# Substitutions in a nanobody against a PH domain-containing protein

A histidine on a β-strand lies at the centre of the site on this target, a PH domain-containing protein from Brachybacterium sacelli. Around it are hydrophobic side chains and helices bearing arginines. Every structure and binding effect below is a computed estimate, and none has been measured.

Target sequence: MPSTADPQHSLFTAIDRLYDRPQPHGPYKTILTKYLAPDEIVHLAFRGNGWTFMDPMLIITDRRILRLRDLGFGKWSKRGEVAARDVLGASVNRRFLFGTVEIHLRNGQALRVQYTTDTEADTFVDGLNRLIGR

Starting nanobody, the first incumbent: QVQLQESGGGLVQPGGSLRLSCAASGLIPGVASMSWYRQAPGKERELVATTYVLIDATQYADSVKGRFTISRDNAKNTVSLQMNSLKPEDTAVYYCNLNALRGGDFTNYWGQGTQVTVSS

Structure prediction before any mutation:
Amino acid sequence: MPSTADPQHSLFTAIDRLYDRPQPHGPYKTILTKYLAPDEIVHLAFRGNGWTFMDPMLIITDRRILRLRDLGFGKWSKRGEVAARDVLGASVNRRFLFGTVEIHLRNGQALRVQYTTDTEADTFVDGLNRLIGR
Amino acid sequence: QVQLQESGGGLVQPGGSLRLSCAASGLIPGVASMSWYRQAPGKERELVATTYVLIDATQYADSVKGRFTISRDNAKNTVSLQMNSLKPEDTAVYYCNLNALRGGDFTNYWGQGTQVTVSS
């Protein structure tokens, strides 16, 4: 466990929650060092899975939503960013073989992340809606 | 262990105004929302006003809309409730509530309460 103050390890808390147990934090350090500001608090994270090994990840912070993609070997690419104020709400859309977390935006578009192993989709969506008063 | 302390309560005549403030004894990272609740004698605690930090939005109970204003002062690390046009039915103990979310973990912080009495 990091020995630092809460702001510096909120990412790792979110990661541990995705798997319902402590995880090695090394594979996620580039998110912390490359994409988050030093004082940026992670509220929630959700990792999709599906038809490729480059899993998408949504991270909701105290200022924005980041869409990342796991490239493997501790590398992450940033695939998008949305200011939190542009979010209208979130929902889960379940199908027989997969689910989709949808984040609905003011411009009528949505961010979508598919998953086949449903561990934290409802918790993530409920948490996001609570953050924005829905 | 962070503590919240309300201030600004007291006795006021109907139609008067009060400003409540809430201060934290230490840093609370990841605050998601700040709220005021109130509890009148013999009644359940009710939500009065909420501000959502992430989207800078506010919500009010119908009974106080247009009369009360919730606000934040980051320089003073406080949240406040301006109460105008006070009525006897506003008499209650008012509680500050802060909700923090860090890595999926919600934490609620409550104050001890401050009495507001509106008496003719």
């Amino acid at each position: 466990m990091p020995s630092t103050a809460d702001p510096q390890h909120s990412l790792f808390t979110a990661i541990d929650r995705l798997y319902d147990r402590p995880q090695p934090h090394g594979p996620y350090k580039t998110i912390l060092t490359k994409y988050l500001a030093p004082d940026e608090i992670v509220h929630l994270a959700f990792r999709g899975n599906g038809w490729t090994f480059m899993d998408p990840m949504l991270i909701i912070t105290d200022r924005r939503i980041l869409r990342l993609r796991d490239l493997g070997f501790g590398k992450w690419s940033k695939r998008g960013e949305v200011a939190a104020r542009d979010v209208l709400g979130a929902s889960v859309n379940r199908r027989f073989l997969f689910g989709t977390v949808e984040i609905h935006l003011r411009n009528g578009q949505a961010l979508r992340v598919q998953y086949t192993t449903d561990t934290e989709a409802d918790t993530f969506v409920d948490g996001l809606n609570r953050l924005i008063g829905r | 262990q962070v503590q919240l302390q309300e201030s600004g309560g007291g006795l006021v005549q109907p139609g008067g105004s009060l400003r409540l403030s809430c201060a934290a004894s230490g840093l609370i990272p990841g605050v998601a929302s700040m709220s005021w609740y109130r509890q009148a004698p013999g009644k359940e605690r009710e939500l009065v006003a909420t501000t959502y930090v992430l989207i800078d939005a506010t919500q009010y109970a119908d009974s106080v809309k247009g009369r009360f204003t919730i606000s934040r002062d980051n320089a003073k690390n406080t949240v406040s409730l301006q109460m105008n046009s006070l009525k006897p039915e506003d008499t209650a103990v008012y509680y500050c509530n802060l909700n923090a979310l860090r890595g999926g973990d919600f934490t609620n912080y409550w104050g001890q309460g401050t009495q507001v009495t509106v008496s003719s």

Numbering is sequential along each chain, not an antibody scheme. Initially, the binder's CDR3 hydrogen-bonds through its backbone to that histidine, target H43, while CDR2 rests against the target's C-terminal end.

## Trial 1: N99D and R102Y

In CDR3, N99 grazes target R130, and R102 brushes target S10, T13 and I41 to H43. The predicted affinity class for the pair is improved, and this variant becomes the incumbent.

D99 forms a salt bridge with R130. Y102 packs against target A5, H9, S10 and I41 and hydrogen-bonds to the backbone of D6 and S10. Charge pairing and a better-seated ring could each explain the gain.

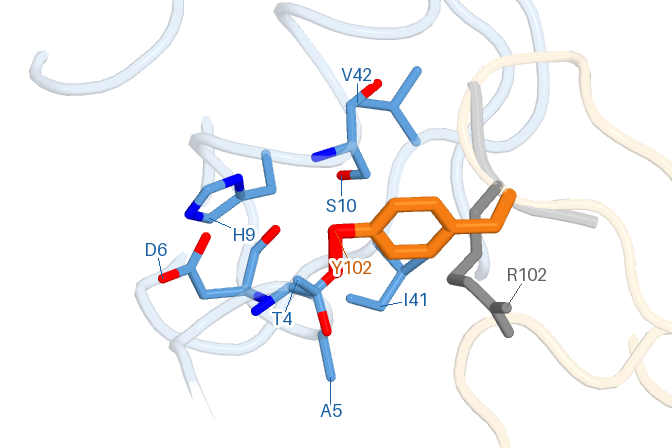
R102Y near target A5, H9, S10 and I41, with the old side chain gray, the new one orange and target residues blue. Here and below, any dashes link polar atoms that lie close in one sampled model; the description keeps to bonds found in a majority of the models.

## Trial 2: D99H and Y102R

These substitutions replace the aspartate paired with target R130 and the tyrosine against target S10 and I41. The predicted outcome for engagement of the target is a large loss, so the incumbent stays.

No reliable pose emerges. Losing the negative charge and the ring together is a plausible cause, though no contacts are available to check it.

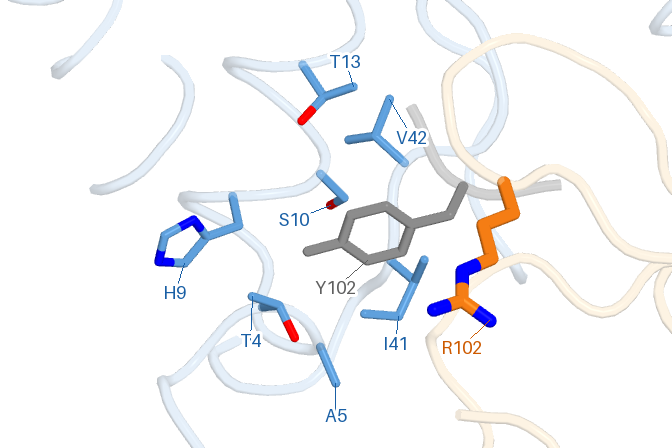
Y102R, laid onto the earlier design's pose, near target H9, S10 and I41.

## Trial 3: D105Y

D105, in CDR3, forms a salt bridge with target R17. Modelled binding after D105Y improves, and the substitution is carried forward.

Y105 packs against target P2, T13 and R17. Arginine offers a flat guanidinium group and an aliphatic stem as well as a charge, and covering this surface apparently outweighs an exposed ion pair.

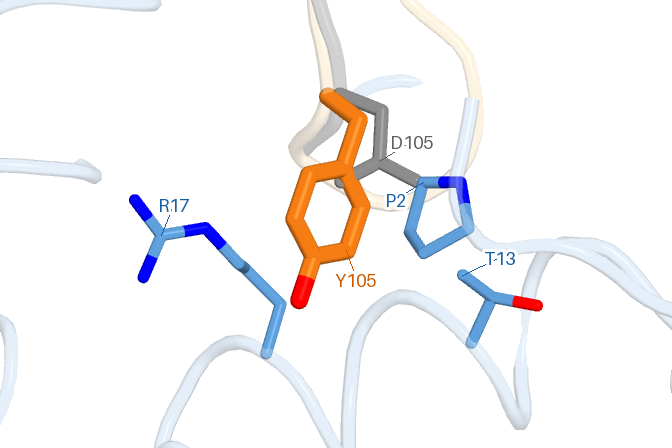
D105Y beside target P2, T13 and R17.

## Trial 4: A32T, I55L and G104Y

A32 in CDR1 skims target L131, I55 in CDR2 packs against target R85 and I132, and G104 in CDR3 shares a backbone hydrogen bond with target H43. After these substitutions, the binder is predicted to bind much more loosely, and none is kept.

The model finds no dependable pose. A tyrosine may crowd the turn where glycine approaches the target strand, but the other substitutions could also be responsible.

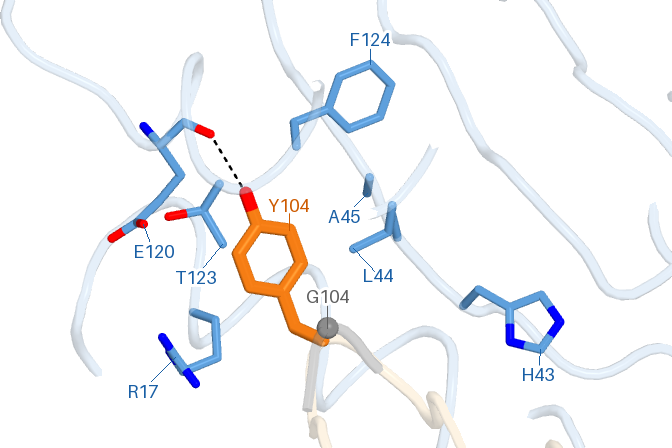
G104Y among target R17, H43, L44 and F124.

## Trial 5: G103N

G103, in CDR3, makes a backbone hydrogen bond with target V42. The computed annotation for G103N is affinity-reducing, and glycine stays.

N103 only brushes target T13 and R17, and the pose shifts. Despite new contacts elsewhere, binder L101 loses its hydrogen bond to target H43 and its packing against L44. Glycine probably permits a close backbone approach that a side chain disturbs.

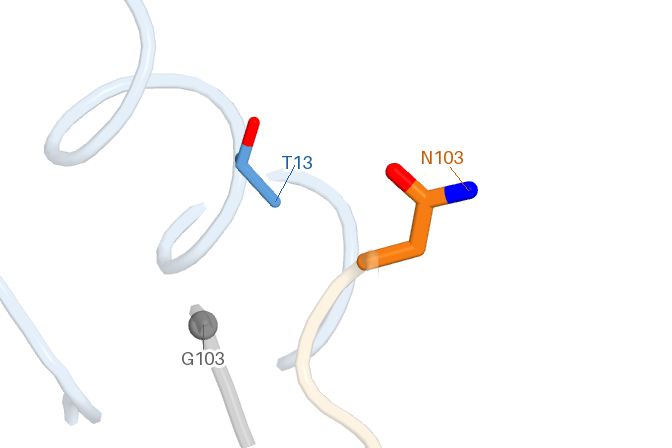
G103N near target T13, with the old binder laid onto the new pose.

## Trial 6: L54R

L54, in CDR2, packs against target D62, A84 and L131. The predicted affinity class for L54R is severely compromised, so the incumbent stands.

R54 forms a salt bridge with D62 and hydrogen-bonds to its backbone, but leaves A84 and L131. The ion pair seemingly cannot repay the lost hydrophobic packing, and nearby target R63 and R64 may disfavor another positive charge.

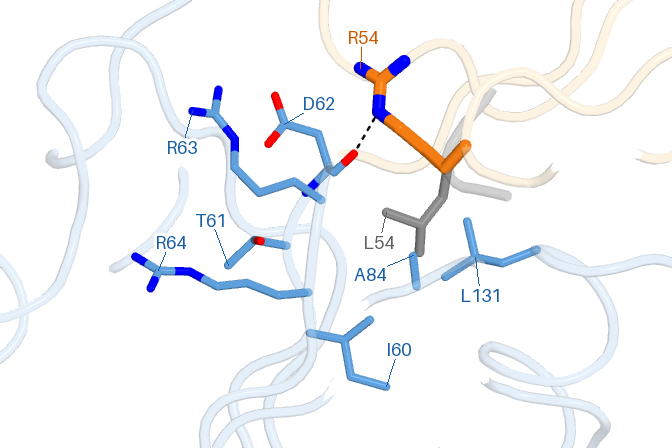
L54R among target D62, R63, R64, A84 and L131.

## Trial 7: Y102W

Y102 packs against target S10 and I41 and hydrogen-bonds to the S10 backbone. The expected outcome of Y102W for target engagement is essentially no change, and tyrosine is retained.

W102 spreads across target Q8, H9, S10, T13 and I41 without the hydrogen bond. Broader packing may offset that loss, suggesting that either ring suits this surface.

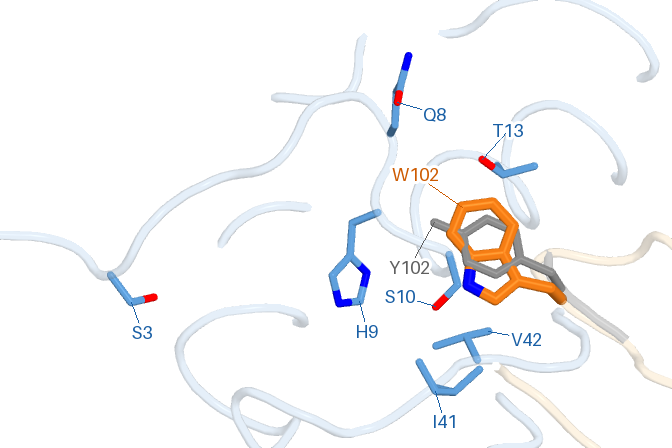
Y102W beside target Q8, H9, S10, T13 and I41.

## Trial 8: Y105L

Y105 lies against target P2, T13 and R17. Predicted binding after Y105L remains comparable, and the incumbent is unchanged.

L105 packs against R17 alone, while binder G103 regains a backbone hydrogen bond with target A14 that disappeared with D105Y. An aromatic ring therefore seems optional here, since leucine can also cover the arginine.

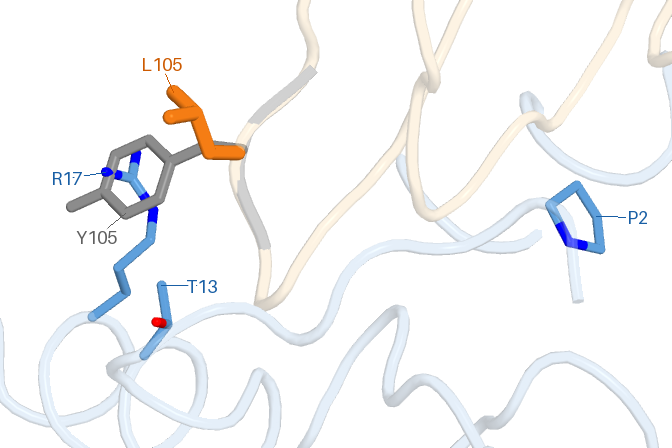
Y105L beside target P2, T13 and R17.

## Trial 9: Y52W, L54M and Y105R

In CDR2, Y52 rests on target I132 and G133, and L54 on target D62, A84 and L131, while Y105 covers target R17. With all three replaced, the binder is expected to bind far more loosely, and the set is dropped.

W52 keeps only G133, M54 trades D62 for target I60, and R105 makes no lasting contact. Repulsion between R105 and R17 is plausible, but cannot be separated from the CDR2 changes.

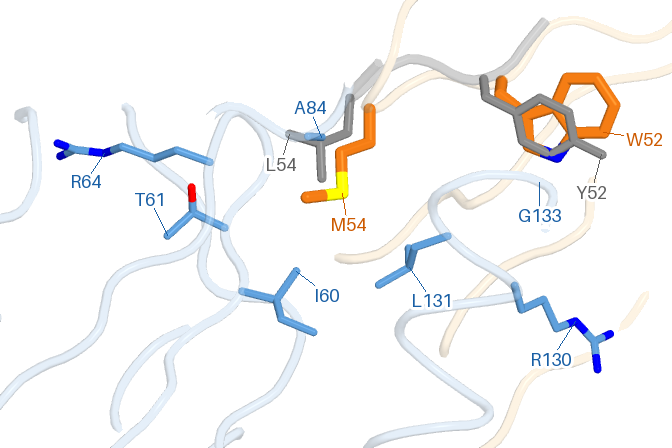
L54M and Y52W near target I60, A84, L131 and G133.

## Trial 10: Q59N, G103Y and Y105M

Q59 in CDR2 hydrogen-bonds to the backbone of target G133, G103 bonds to that of target V42, and Y105 packs against target P2, T13 and R17. The predicted annotation for this combination is strongly affinity-reducing, so it is discarded.

N59 and M105 have no stable contacts. Y103 reaches target H9, T13 and R17, but the pose moves and L101 loses the same interactions as with G103N. That recurrence casts suspicion on position 103, although the shorter N59 and flexible M105 may contribute.

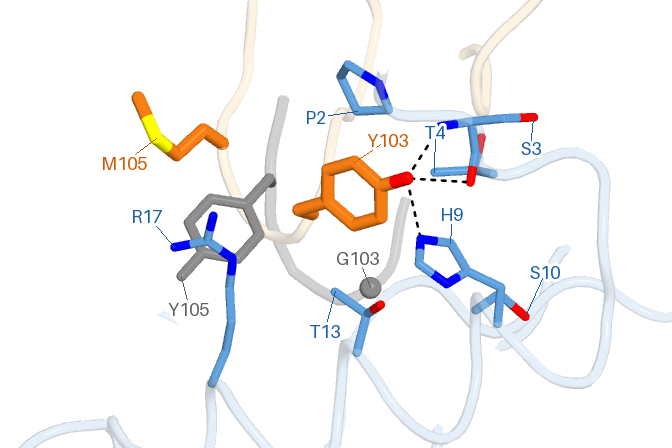
G103Y and Y105M near target P2, H9, T13 and R17.

## Trial 11: G30I, F106W and T107E

G30 in CDR1 skims target I41 and H43. In CDR3, F106 packs against target G127 and R130, and T107 grazes target M1. The predicted affinity class for the set is improved, and all three enter the incumbent.

I30 packs against I41 and H43, W106 extends to target L131, and E107 has no persistent contact. The pose shifts, bringing binder A24 and I28 onto M1, while L101 gives up L131 and its hydrogen bond to H43, and Y102 loses its bond to S10. Added hydrophobic packing probably outweighs these losses, though no substitution can be credited alone.

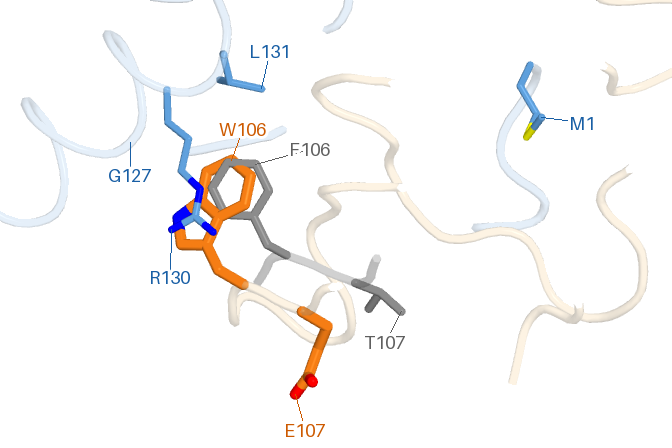
F106W and T107E near target M1, G127, R130 and L131.

## Trial 12: I28T and D99N

I28, in CDR1, packs against target M1, S3 and T4, with backbone hydrogen bonds to the last two, and D99 pairs with target R130. The modelled outcome for engagement is a large loss, and the incumbent holds.

T28 makes no steady contact, and N99 keeps only a neutral hydrogen bond to R130. The pose shifts, and binder A24, P29 and I30 also lose contacts. Both a looser hold on the target's N-terminus and the missing charge are likely costs.

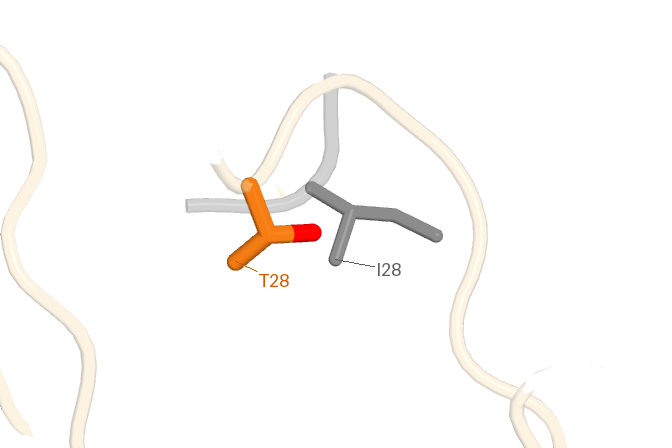
I28T, with the old binder laid onto the new pose and no target residue close enough to draw.

## Trial 13: I30L and G104K

I30 packs against target I41 and H43, while G104 now only brushes target T13 and R17. Predicted binding after these substitutions deteriorates sharply, and neither is adopted.

L30 exchanges I41 for target L131, and K104 packs against target D20 without a salt bridge. In the shifted pose, A24 and I28 leave target M1. Either the altered branching at 30 or the bulk and charge at 104 could displace the binder.

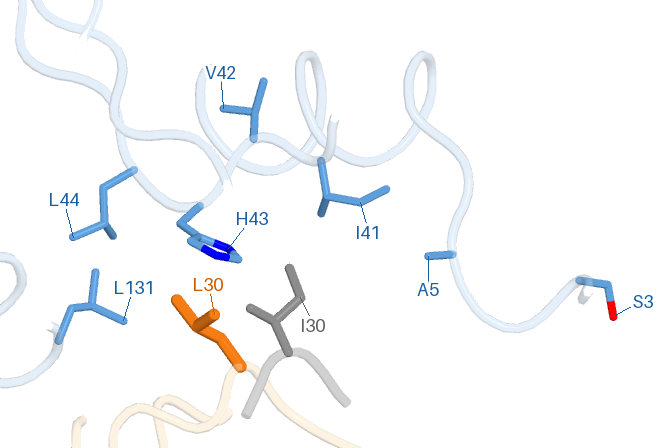
I30L among target I41, H43, L44 and L131.

## Trial 14: I55T, A57R and Y105S

In CDR2, I55 packs against target I132 and A57 has no regular partner. Y105 now covers target R17 and hydrogen-bonds to target D20. After these substitutions, the binder is predicted to bind much less tightly, so the incumbent remains.

T55 still touches I132, but S105 loses contact. R57 hydrogen-bonds to the backbone of target G133, while Q59 loses its bond there, and the new arginine sits close to target R134. Charge repulsion and the uncovering of R17 may both matter.

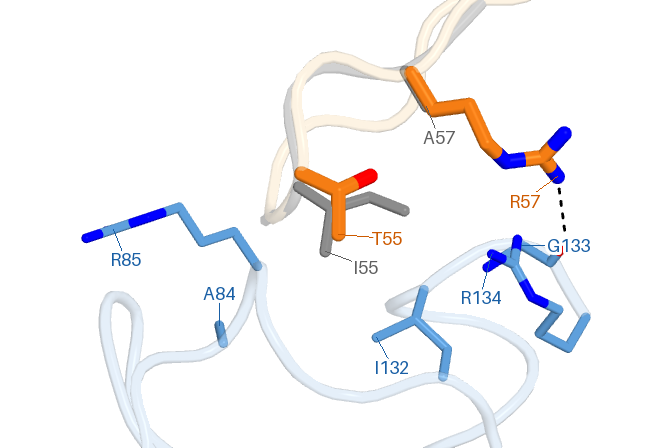
I55T and A57R near target R85, I132, G133 and R134.

## Trial 15: Y52W and D99Q

Y52 lies against target I132 and G133, and D99 forms its salt bridge with target R130. The computed annotation for the pair is affinity-reducing, and it is not kept.

W52 retains both partners, while Q99 offers R130 only a hydrogen bond. Binder Q59 loses its bond to G133, and L101 leaves target H43. The missing charge fits the earlier trials at 99, but the larger ring may also unsettle its neighbors.

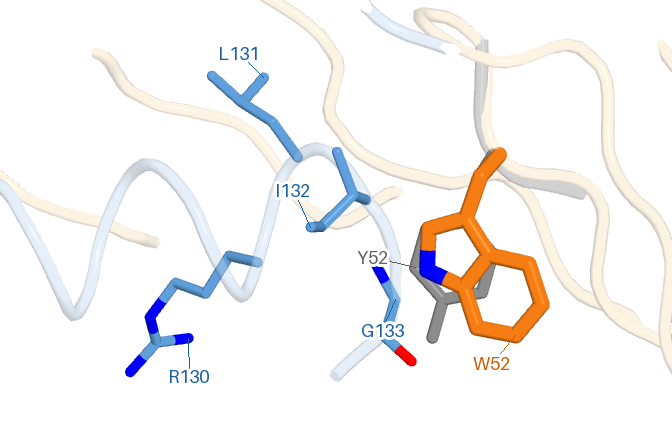
Y52W beside target R130, L131, I132 and G133.

## What this target favors

The best design is the incumbent from trial 11, carrying G30I, N99D, R102Y, D105Y, F106W and T107E. It is predicted to bind far better than the start, with a confidently modelled interface.

Final sequence: QVQLQESGGGLVQPGGSLRLSCAASGLIPIVASMSWYRQAPGKERELVATTYVLIDATQYADSVKGRFTISRDNAKNTVSLQMNSLKPEDTAVYYCNLDALYGGYWENYWGQGTQVTVSS

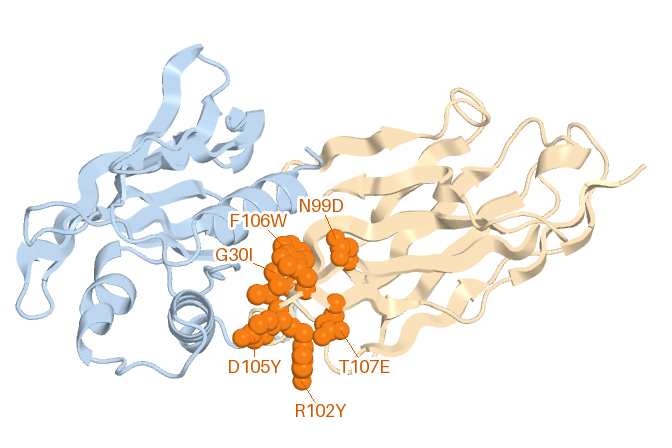
The final complex, with the target pale blue, the binder pale orange and side chains that differ from the start as orange spheres.

The predictions favor hydrophobic coverage of the site: binder I30 and L101 around target I41, H43 and L44, L54 against A84 and L131, W106 over G127, R130 and L131, and Y52 and I55 on I132. Binder Q59 reaches the G133 backbone. Binder I28 and nearby framework residues hold the target's N-terminus, a contact that deserves caution because chain ends are often mobile.

The target's arginines appear to want different partners. R130 favors aspartate at binder position 99, although that substitution is never tested alone, whereas R17 favors tyrosine or leucine over aspartate at 105. Tyrosine and tryptophan perform alike at 102 in the earlier pose, but neither Y102 nor E107 makes a steady contact in the final one.

The predictions argue most directly against arginine at 54 and asparagine in place of G103. With less certainty, because other substitutions accompany them, they also disfavor large side chains at 103 or 104, threonine at 28, loss of the charge at 99, and positive charges beside target R17 or R134.